Researcher: The binder covers a patch of helices, strands and loops on the target, where hydrophobic side chains lie among charged ones, mostly basic. The target is a bacteriophage lambda Replication protein O N-terminal domain-containing protein from Pseudodesulfovibrio, possibly just one domain of it, and the binder is an 87-residue minibinder.

Target sequence: MTRTKSKPRQSYKQANGAYDPKKCHTQFYHWLYNALIGRKLSGAEWAIIMYIIRNNIGYGGAPAIFRRDDVAKLTGYDPKTVSRAFSVFMKKNIIIPHESSKKAVQVNFNTVEWLD

Starting binder: DELDREIERLLEEFRREARRLLDRAAPGLSRRRRERLERRLEEAYDEARAASRAARGARSRKMYRLGRYLIQALIVMLDWIVADEQQ

Structure prediction before any mutation:
């Protein structure tokens, strides 16, 4: 058996910032995982959706400001490839505008609205 | 009605932002690049109008939201359309 020596209270607060696996991670993760794995996404599309998931869901529903050049640099894809993947996700209603900012997006949690 | 006015506001926002971006970019573009940018913005606006018609014809909240969200997505993409021509 393995013992951690960190103080759990502080770790839990930091882990709870954008995403809390102890509260809803299984239901949230299952529905999102299942909705995505069946779509045969390209490598670029996987990189982009994981970026948005990290910046939106990983921060508790915070707006994910989508700056194409930053995403291209982080993912290693050229900017036009990033634009195409973004356009695909928006046109399929997988990613939607965030209420708080015109330049921000969020994952559409209502997967029945996703288009094929 | 109120939903139709919301869609009209989004289309006007699209036109305003497209005009703003075009005006800022045009002095630095050749005539050929400027004309291509204008065509691409017009194509994006045609898509926004099609989404508007779908949203206004929607009989469910779900279909209305789909059309509205597509217009908003096209607004987000305007910066990239302009940036591609400035390269």
């Amino acid at each position: 058996m393995t013992r951690t020596k960190s103080k759990p209270r502080q770790s839990y607060k930091q882990a709870n910032g954008a995403y809390d696996p102890k509260k809803c991670h299984t239901q949230f993760y299952h529905w999102l995982y299942n909705a995505l794995i069946g779509r045969k996404l390209s490598g670029a599309e996987w990189a982009i959706i994981m970026y948005i998931i990290r910046n939106n869901i990983g921060y508790g529903g915070a707006p994910a400001i989508f700056r194409r050049d930053d995403v291209a640099k982080l993912t290693g894809y050229d900017p036009k490839t990033v634009s195409r993947a973004f356009s695909v996700f928006m046109k399929k209603n997988i990613i939607i505008p965030h209420e708080s900012s015109k330049k921000a997006v969020q994952v559409n949690f209502n997967t029945v609205e996703w288009l094929d | 009605d109120e939903l139709d006015r919301e869609i009209e506001r989004l289309l006007e926002e699209f036109r305003r932002e497209a005009r703003r971006l075009l005006d800022r970019a045009a002095p630095g573009l050749s005539r050929r690049r400027r004309e291509r940018l204008e065509r691409r913005l017009e194509e994006a606006y045609d898509e926004a109008r099609a989404a508007s018609r779908a949203a206004r014809g929607a009989r469910s909240r779900k279909m209305y939201r789909l059309g509205r969200y597509l217009i908003q997505a096209l607004i987000v993409m305007l910066d990239w359309i302009v940036a591609d021509e400035q390269q």

How do they meet?

Modeller: Mostly through the binder's third helix. Its L66, Y69, A73, V76, M77 and W80 form a stripe running from the target's N93, past P97 and M90, to F86 and F66. Around it, binder charges pair with the target's R68, K91, K102, K103 and E113. All structures and binding outcomes here are computed, and none has been checked by experiment. Each design is compared with the template, meaning the best design so far.

Researcher: What does L66N, in the third helix, do?

Modeller: It is predicted to bind worse than the starting design. The leucine rests against the target's N93, whereas with asparagine the binder has no reliably predicted placement, so there are no new contacts to inspect. A small polar side chain may offer too little packing surface here. Leucine stays.

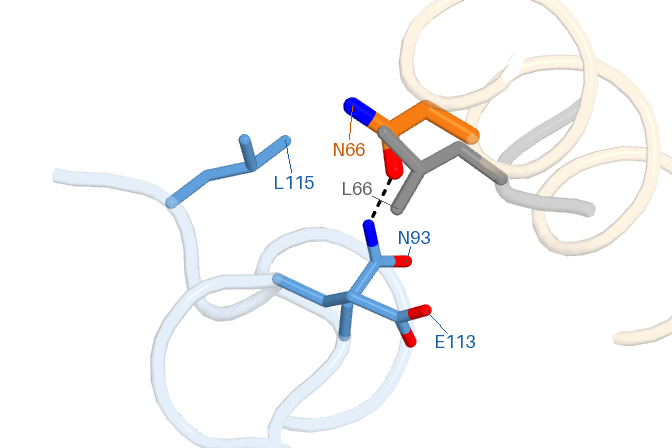
The binder's L66N replacement, with the old side chain in gray, the new one in orange, and target residues N93, E113 and L115 in blue. These views use one predicted model apiece and draw its polar contacts as dashes; the text counts only contacts that most of the models share.

Researcher: And W80F, toward the end of that helix?

Modeller: Predicted binding is weaker. Tryptophan lies against the target's F66, R68, S83 and F86, and with phenylalanine the arrangement of the complex becomes uncertain. Phenylalanine is still aromatic, so the inference is that the site needs something more from the indole, probably its breadth. The template keeps W80.

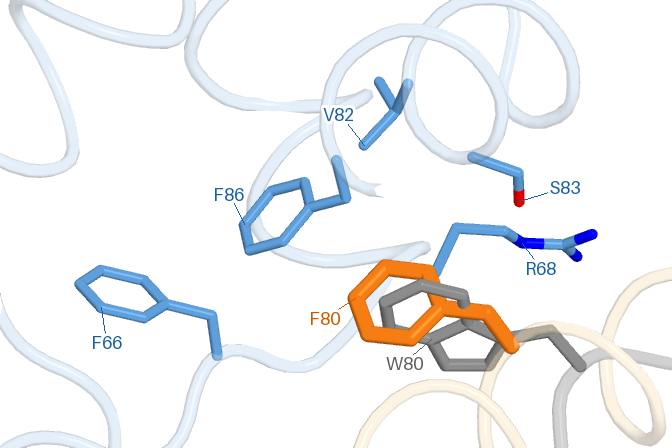
W80F on the binder, with target residues F66, R68, V82, S83 and F86.

Researcher: How does Y69L, on the same helix, fare?

Modeller: That design underperforms in silico and is set aside. The tyrosine covers the target's I96 and P97, while the leucine version yields no dependable binding geometry. Aromatic rings often stack well on proline, and a branched aliphatic side chain may be a poor substitute for that flat face.

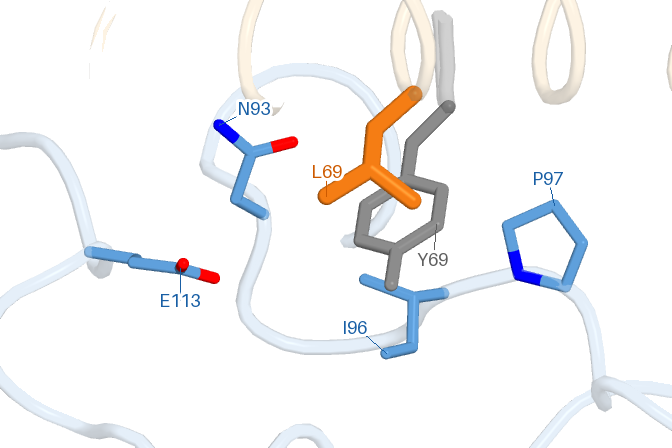
Y69L shown with the target's N93, I96, P97 and E113.

Researcher: What about M77S, two turns further along?

Modeller: It is predicted to bind worse, so methionine remains. M77 touches the target's F86 and S87, but with serine the binder cannot be placed with confidence. Serine is short and polar, and it probably leaves uncovered some nonpolar surface that methionine buries.

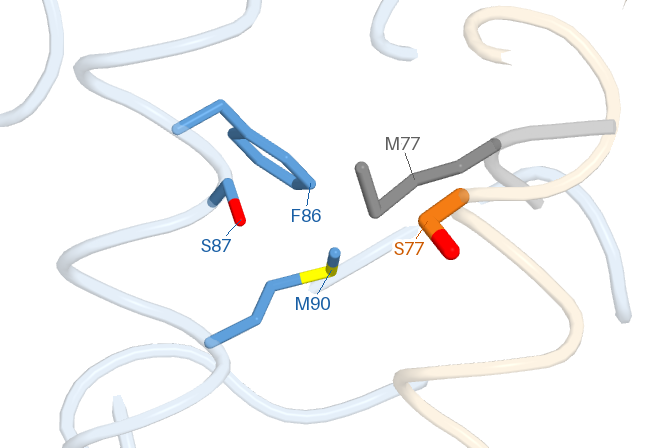
M77S beside target residues F86, S87 and M90.

Researcher: What happens with A73G, in the middle of the third helix?

Modeller: Predicted binding is far stronger. Alanine presses on the target's M90, whereas glycine only grazes M90 and F86. Glycine usually costs a helix some stability, so the gain suggests that space is very tight here. Removing even a methyl group may let the helix settle more comfortably against the target. This design becomes the template.

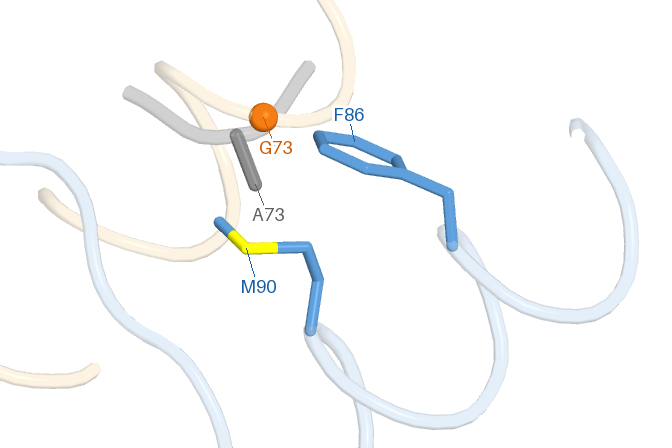
A73G with the target's F86 and M90.

Researcher: With G73 in place, what does L66M do?

Modeller: It underperforms the new template in silico. Here the leucine contacts the target's N93 and E113; methionine keeps N93 but trades E113 for L115. Elsewhere, binder E13 gains packing against target K102, and binder R20 comes near target K103, a like charge. That repulsion or methionine's flexibility might contribute, but the contacts do not settle the cause. L66 stays.

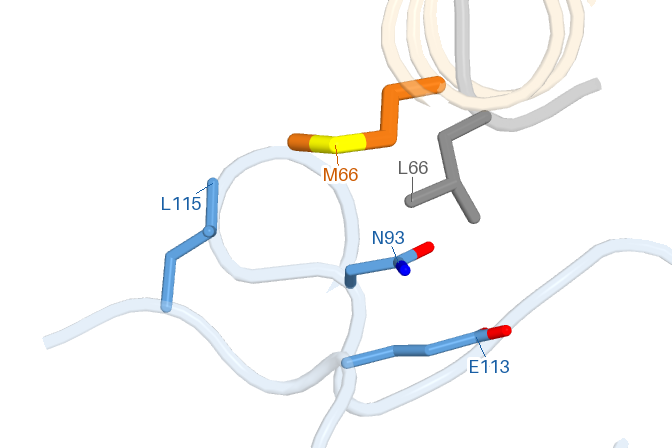
L66M alongside target residues N93, E113 and L115.

Researcher: How about V76I, also in the third helix?

Modeller: This design is predicted to bind better. Valine sits against the target's F86, and isoleucine holds that contact while also reaching K102. The extra carbon plausibly fills space between the aromatic ring and the lysine, whose long stem is nonpolar. V76I joins A73G in the template.

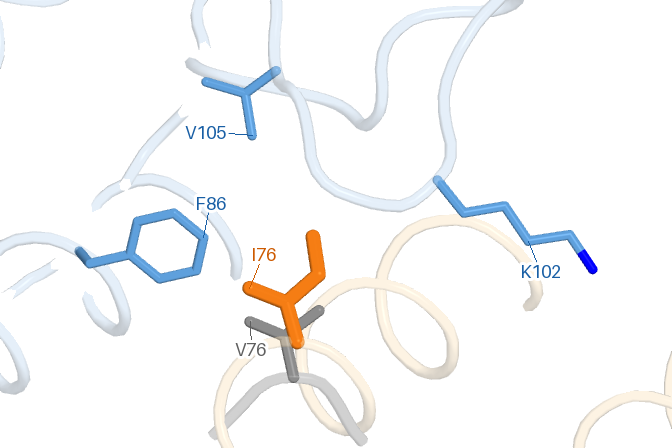
V76I with target residues F86, K102 and V105.

Researcher: Over in the first helix, what comes of E13Q?

Modeller: Predicted binding is about the same. The glutamate forms a salt bridge with the target's K102, while neutral glutamine makes no lasting contact, and binder I76 picks up target K103. The bridge may be worth little, as is common where water competes for the charges. The replacement is not carried forward.

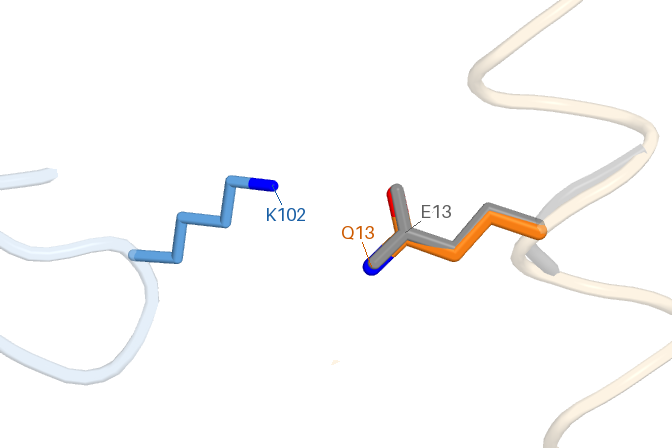
The binder's E13Q and the target's K102.

Researcher: And Q72F, back in the third helix?

Modeller: It is predicted to bind worse. Glutamine leans on the target's P97, and phenylalanine touches both P97 and K102, so the added contact does not explain the result. Perhaps a rigid, bulky ring suits this spot beside a charged loop less well than a flexible polar chain. Q72 is retained.

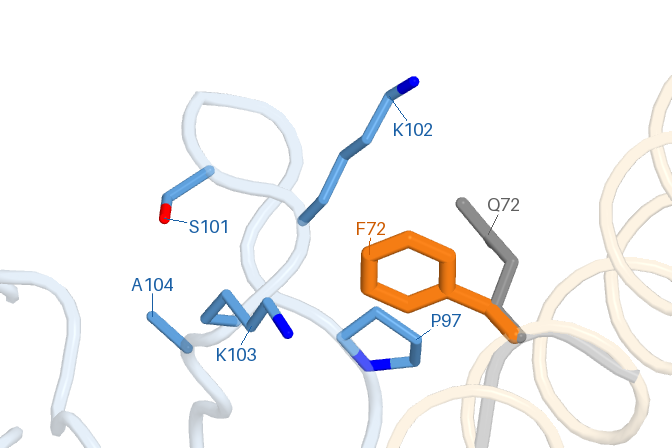
Q72F near the target's P97, S101, K102, K103 and A104.

Researcher: What does W80L give?

Modeller: Weaker predicted binding. Leucine still meets the target's F66, R68, S83 and F86, as tryptophan does. Binder I76 and M77 gain contacts with target P97 and M90 respectively, and binder R20 approaches the like-charged target K103. Touching the same residues need not mean covering them equally well. Taken with the phenylalanine result, this suggests that the site favors tryptophan's large ring system, which the template keeps.

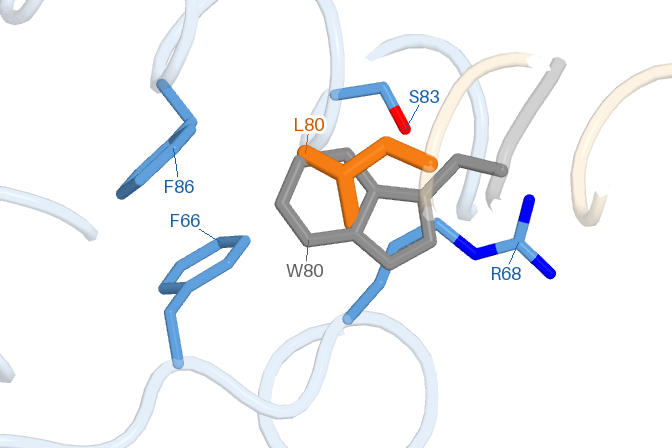
W80L among target residues F66, R68, S83 and F86.

Researcher: What about A54E, in the second helix?

Modeller: It performs on a par with the template in silico. Neither alanine nor glutamate has a persistent contact with the target, which probably explains why the added charge makes little difference. Alanine stays.

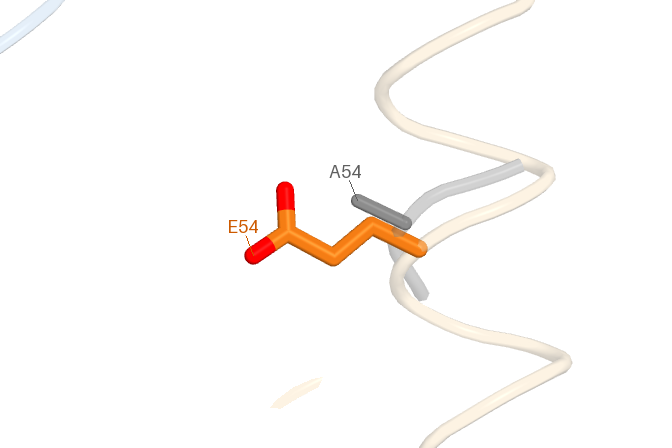
The binder's A54E, with no target residue close enough to be drawn.

Researcher: How does L66H compare?

Modeller: It outperforms the template in silico. Leucine lies against the target's N93 and E113. Histidine nestles against K91, N93 and L115, and hydrogen-bonds to N93 and to the backbone of K91. Binder K62 also gains contact with target E113, and binder I76 with target K103. The likely advantage is a ring that supplies packing surface while holding polar atoms in position. Methionine lacks comparable hydrogen bonding, and asparagine, tried on the starting design, is polar but smaller. L66H is carried forward with A73G/V76I.

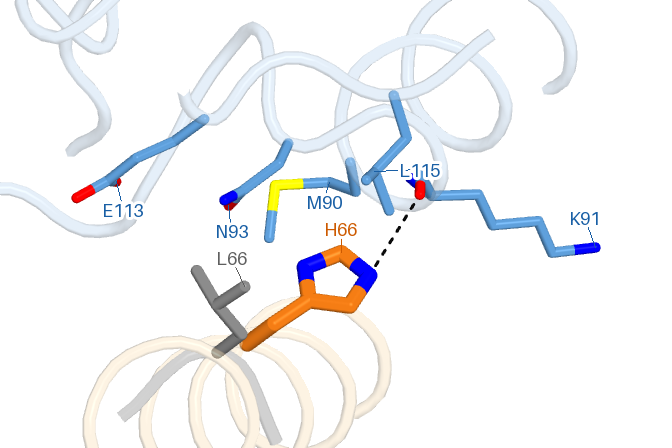
L66H with the target's M90, K91, N93, E113 and L115.

Researcher: What does M63E do, early in the third helix?

Modeller: Predicted binding is essentially unchanged. Although this helix carries the interface, neither methionine nor glutamate at this position engages the target steadily, so its chemistry seems to matter little. The template keeps M63.

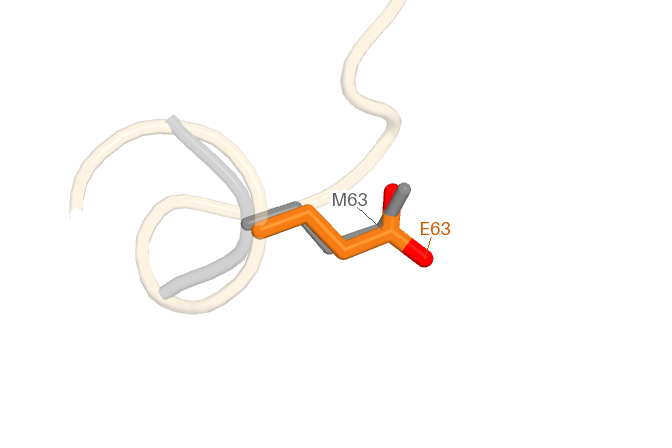
M63E on the binder, with no target residue near enough to appear.

Researcher: And E13A in the first helix?

Modeller: It is predicted to bind about as well as the template. The salt bridge to the target's K102 disappears, and alanine forms no stable contact in its place. Together with the glutamine result, this suggests the bridge is dispensable. With no gain from the replacement, E13 remains.

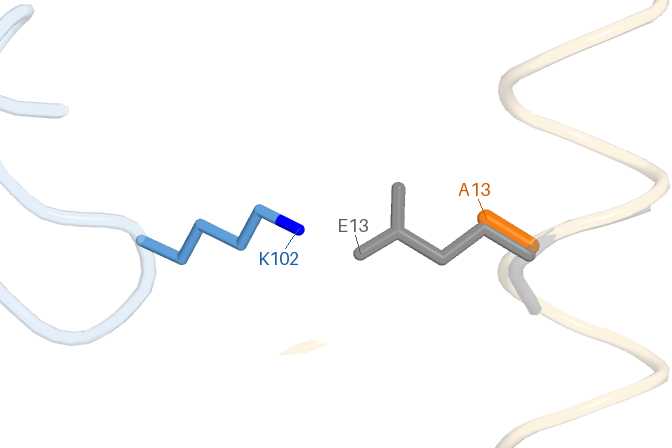
E13A shown with target residue K102.

Researcher: What about K62N, near the start of the third helix?

Modeller: The design matches the template in silico, more or less, and is not adopted. Both lysine and asparagine rest against the target's E113. The lysine makes no salt bridge to that glutamate, which may be why losing its positive charge costs so little.

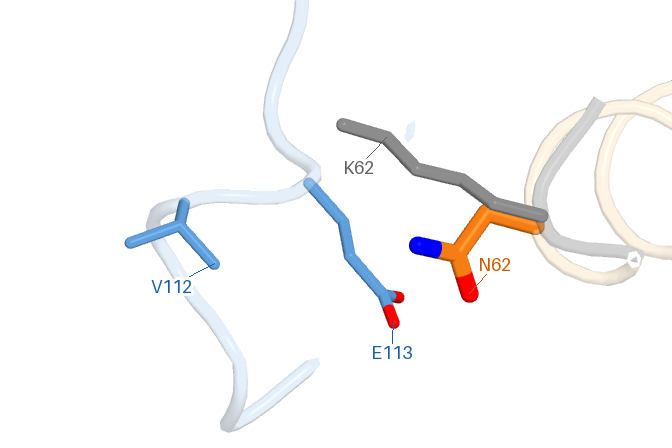
K62N beside the target's V112 and E113.

Researcher: How does G73I fare?

Modeller: It is predicted to bind worse. Where glycine just brushes the target's F86 and M90, isoleucine pushes against both and reaches I95, I96 and P97. Its neighbors change partners too: binder I76 loses target F86, and binder M77 exchanges target S87 for M90. A bulky side chain probably acts as a wedge that disturbs the packing around it, consistent with glycine also outperforming alanine in silico. G73 stays.

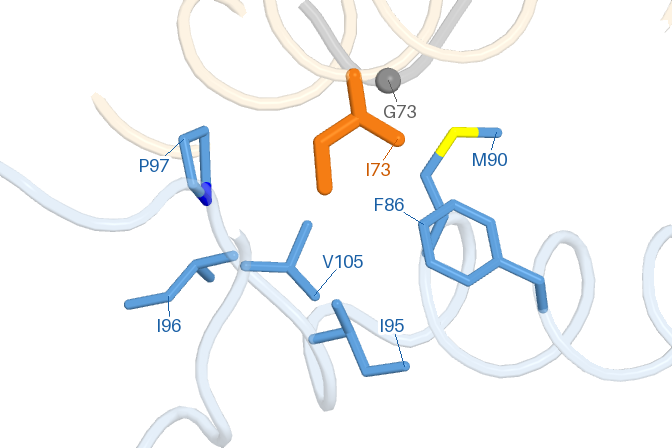
G73I among target residues F86, M90, I95, I96, P97 and V105.

Researcher: Which design is best overall?

Modeller: The one carrying L66H/A73G/V76I. Its predicted binding is far stronger than that of the starting design, and its interface is modelled with confidence.

Its sequence: DELDREIERLLEEFRREARRLLDRAAPGLSRRRRERLERRLEEAYDEARAASRAARGARSRKMYRHGRYLIQGLIIMLDWIVADEQQ

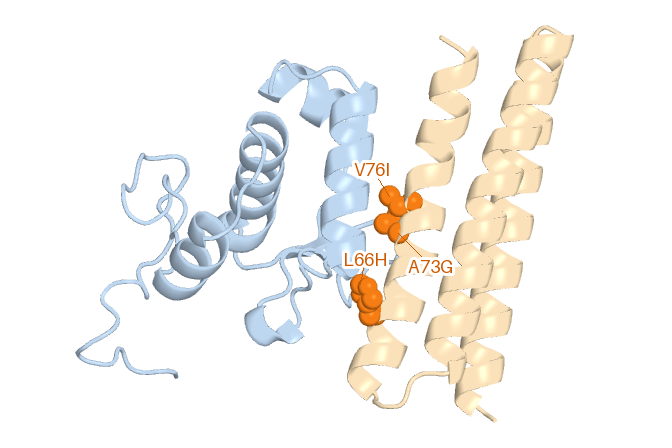
The whole final complex, with the target in pale blue, the binder in pale orange, and the replacements L66H/A73G/V76I as orange spheres.

Researcher: So what does this target want from a binder?

Modeller: The predictions favor a helix with glycine at position 73, facing the target's F86 and M90, and substantial side chains around it. These are tyrosine at 69 over target I96 and P97, isoleucine at 76 and methionine at 77 against target F86, and tryptophan at 80 across target F66, R68, S83 and F86. At binder position 66 they favor histidine, which combines packing with hydrogen bonds to the target's N93 and K91 backbone.

Around that core, binder R65, D79 and D84 form modelled salt bridges with target E113, K103 and R68 respectively, though no design tests their worth. Binder positions 13, 54, 62 and 63 tolerate the replacements tried. The predictions argue against adding a side chain at 73, shrinking those at 69, 77 or 80, and placing phenylalanine at 72 or asparagine or methionine at 66. They favor a close fit, with each side chain sized to its site, over simply touching more of the target.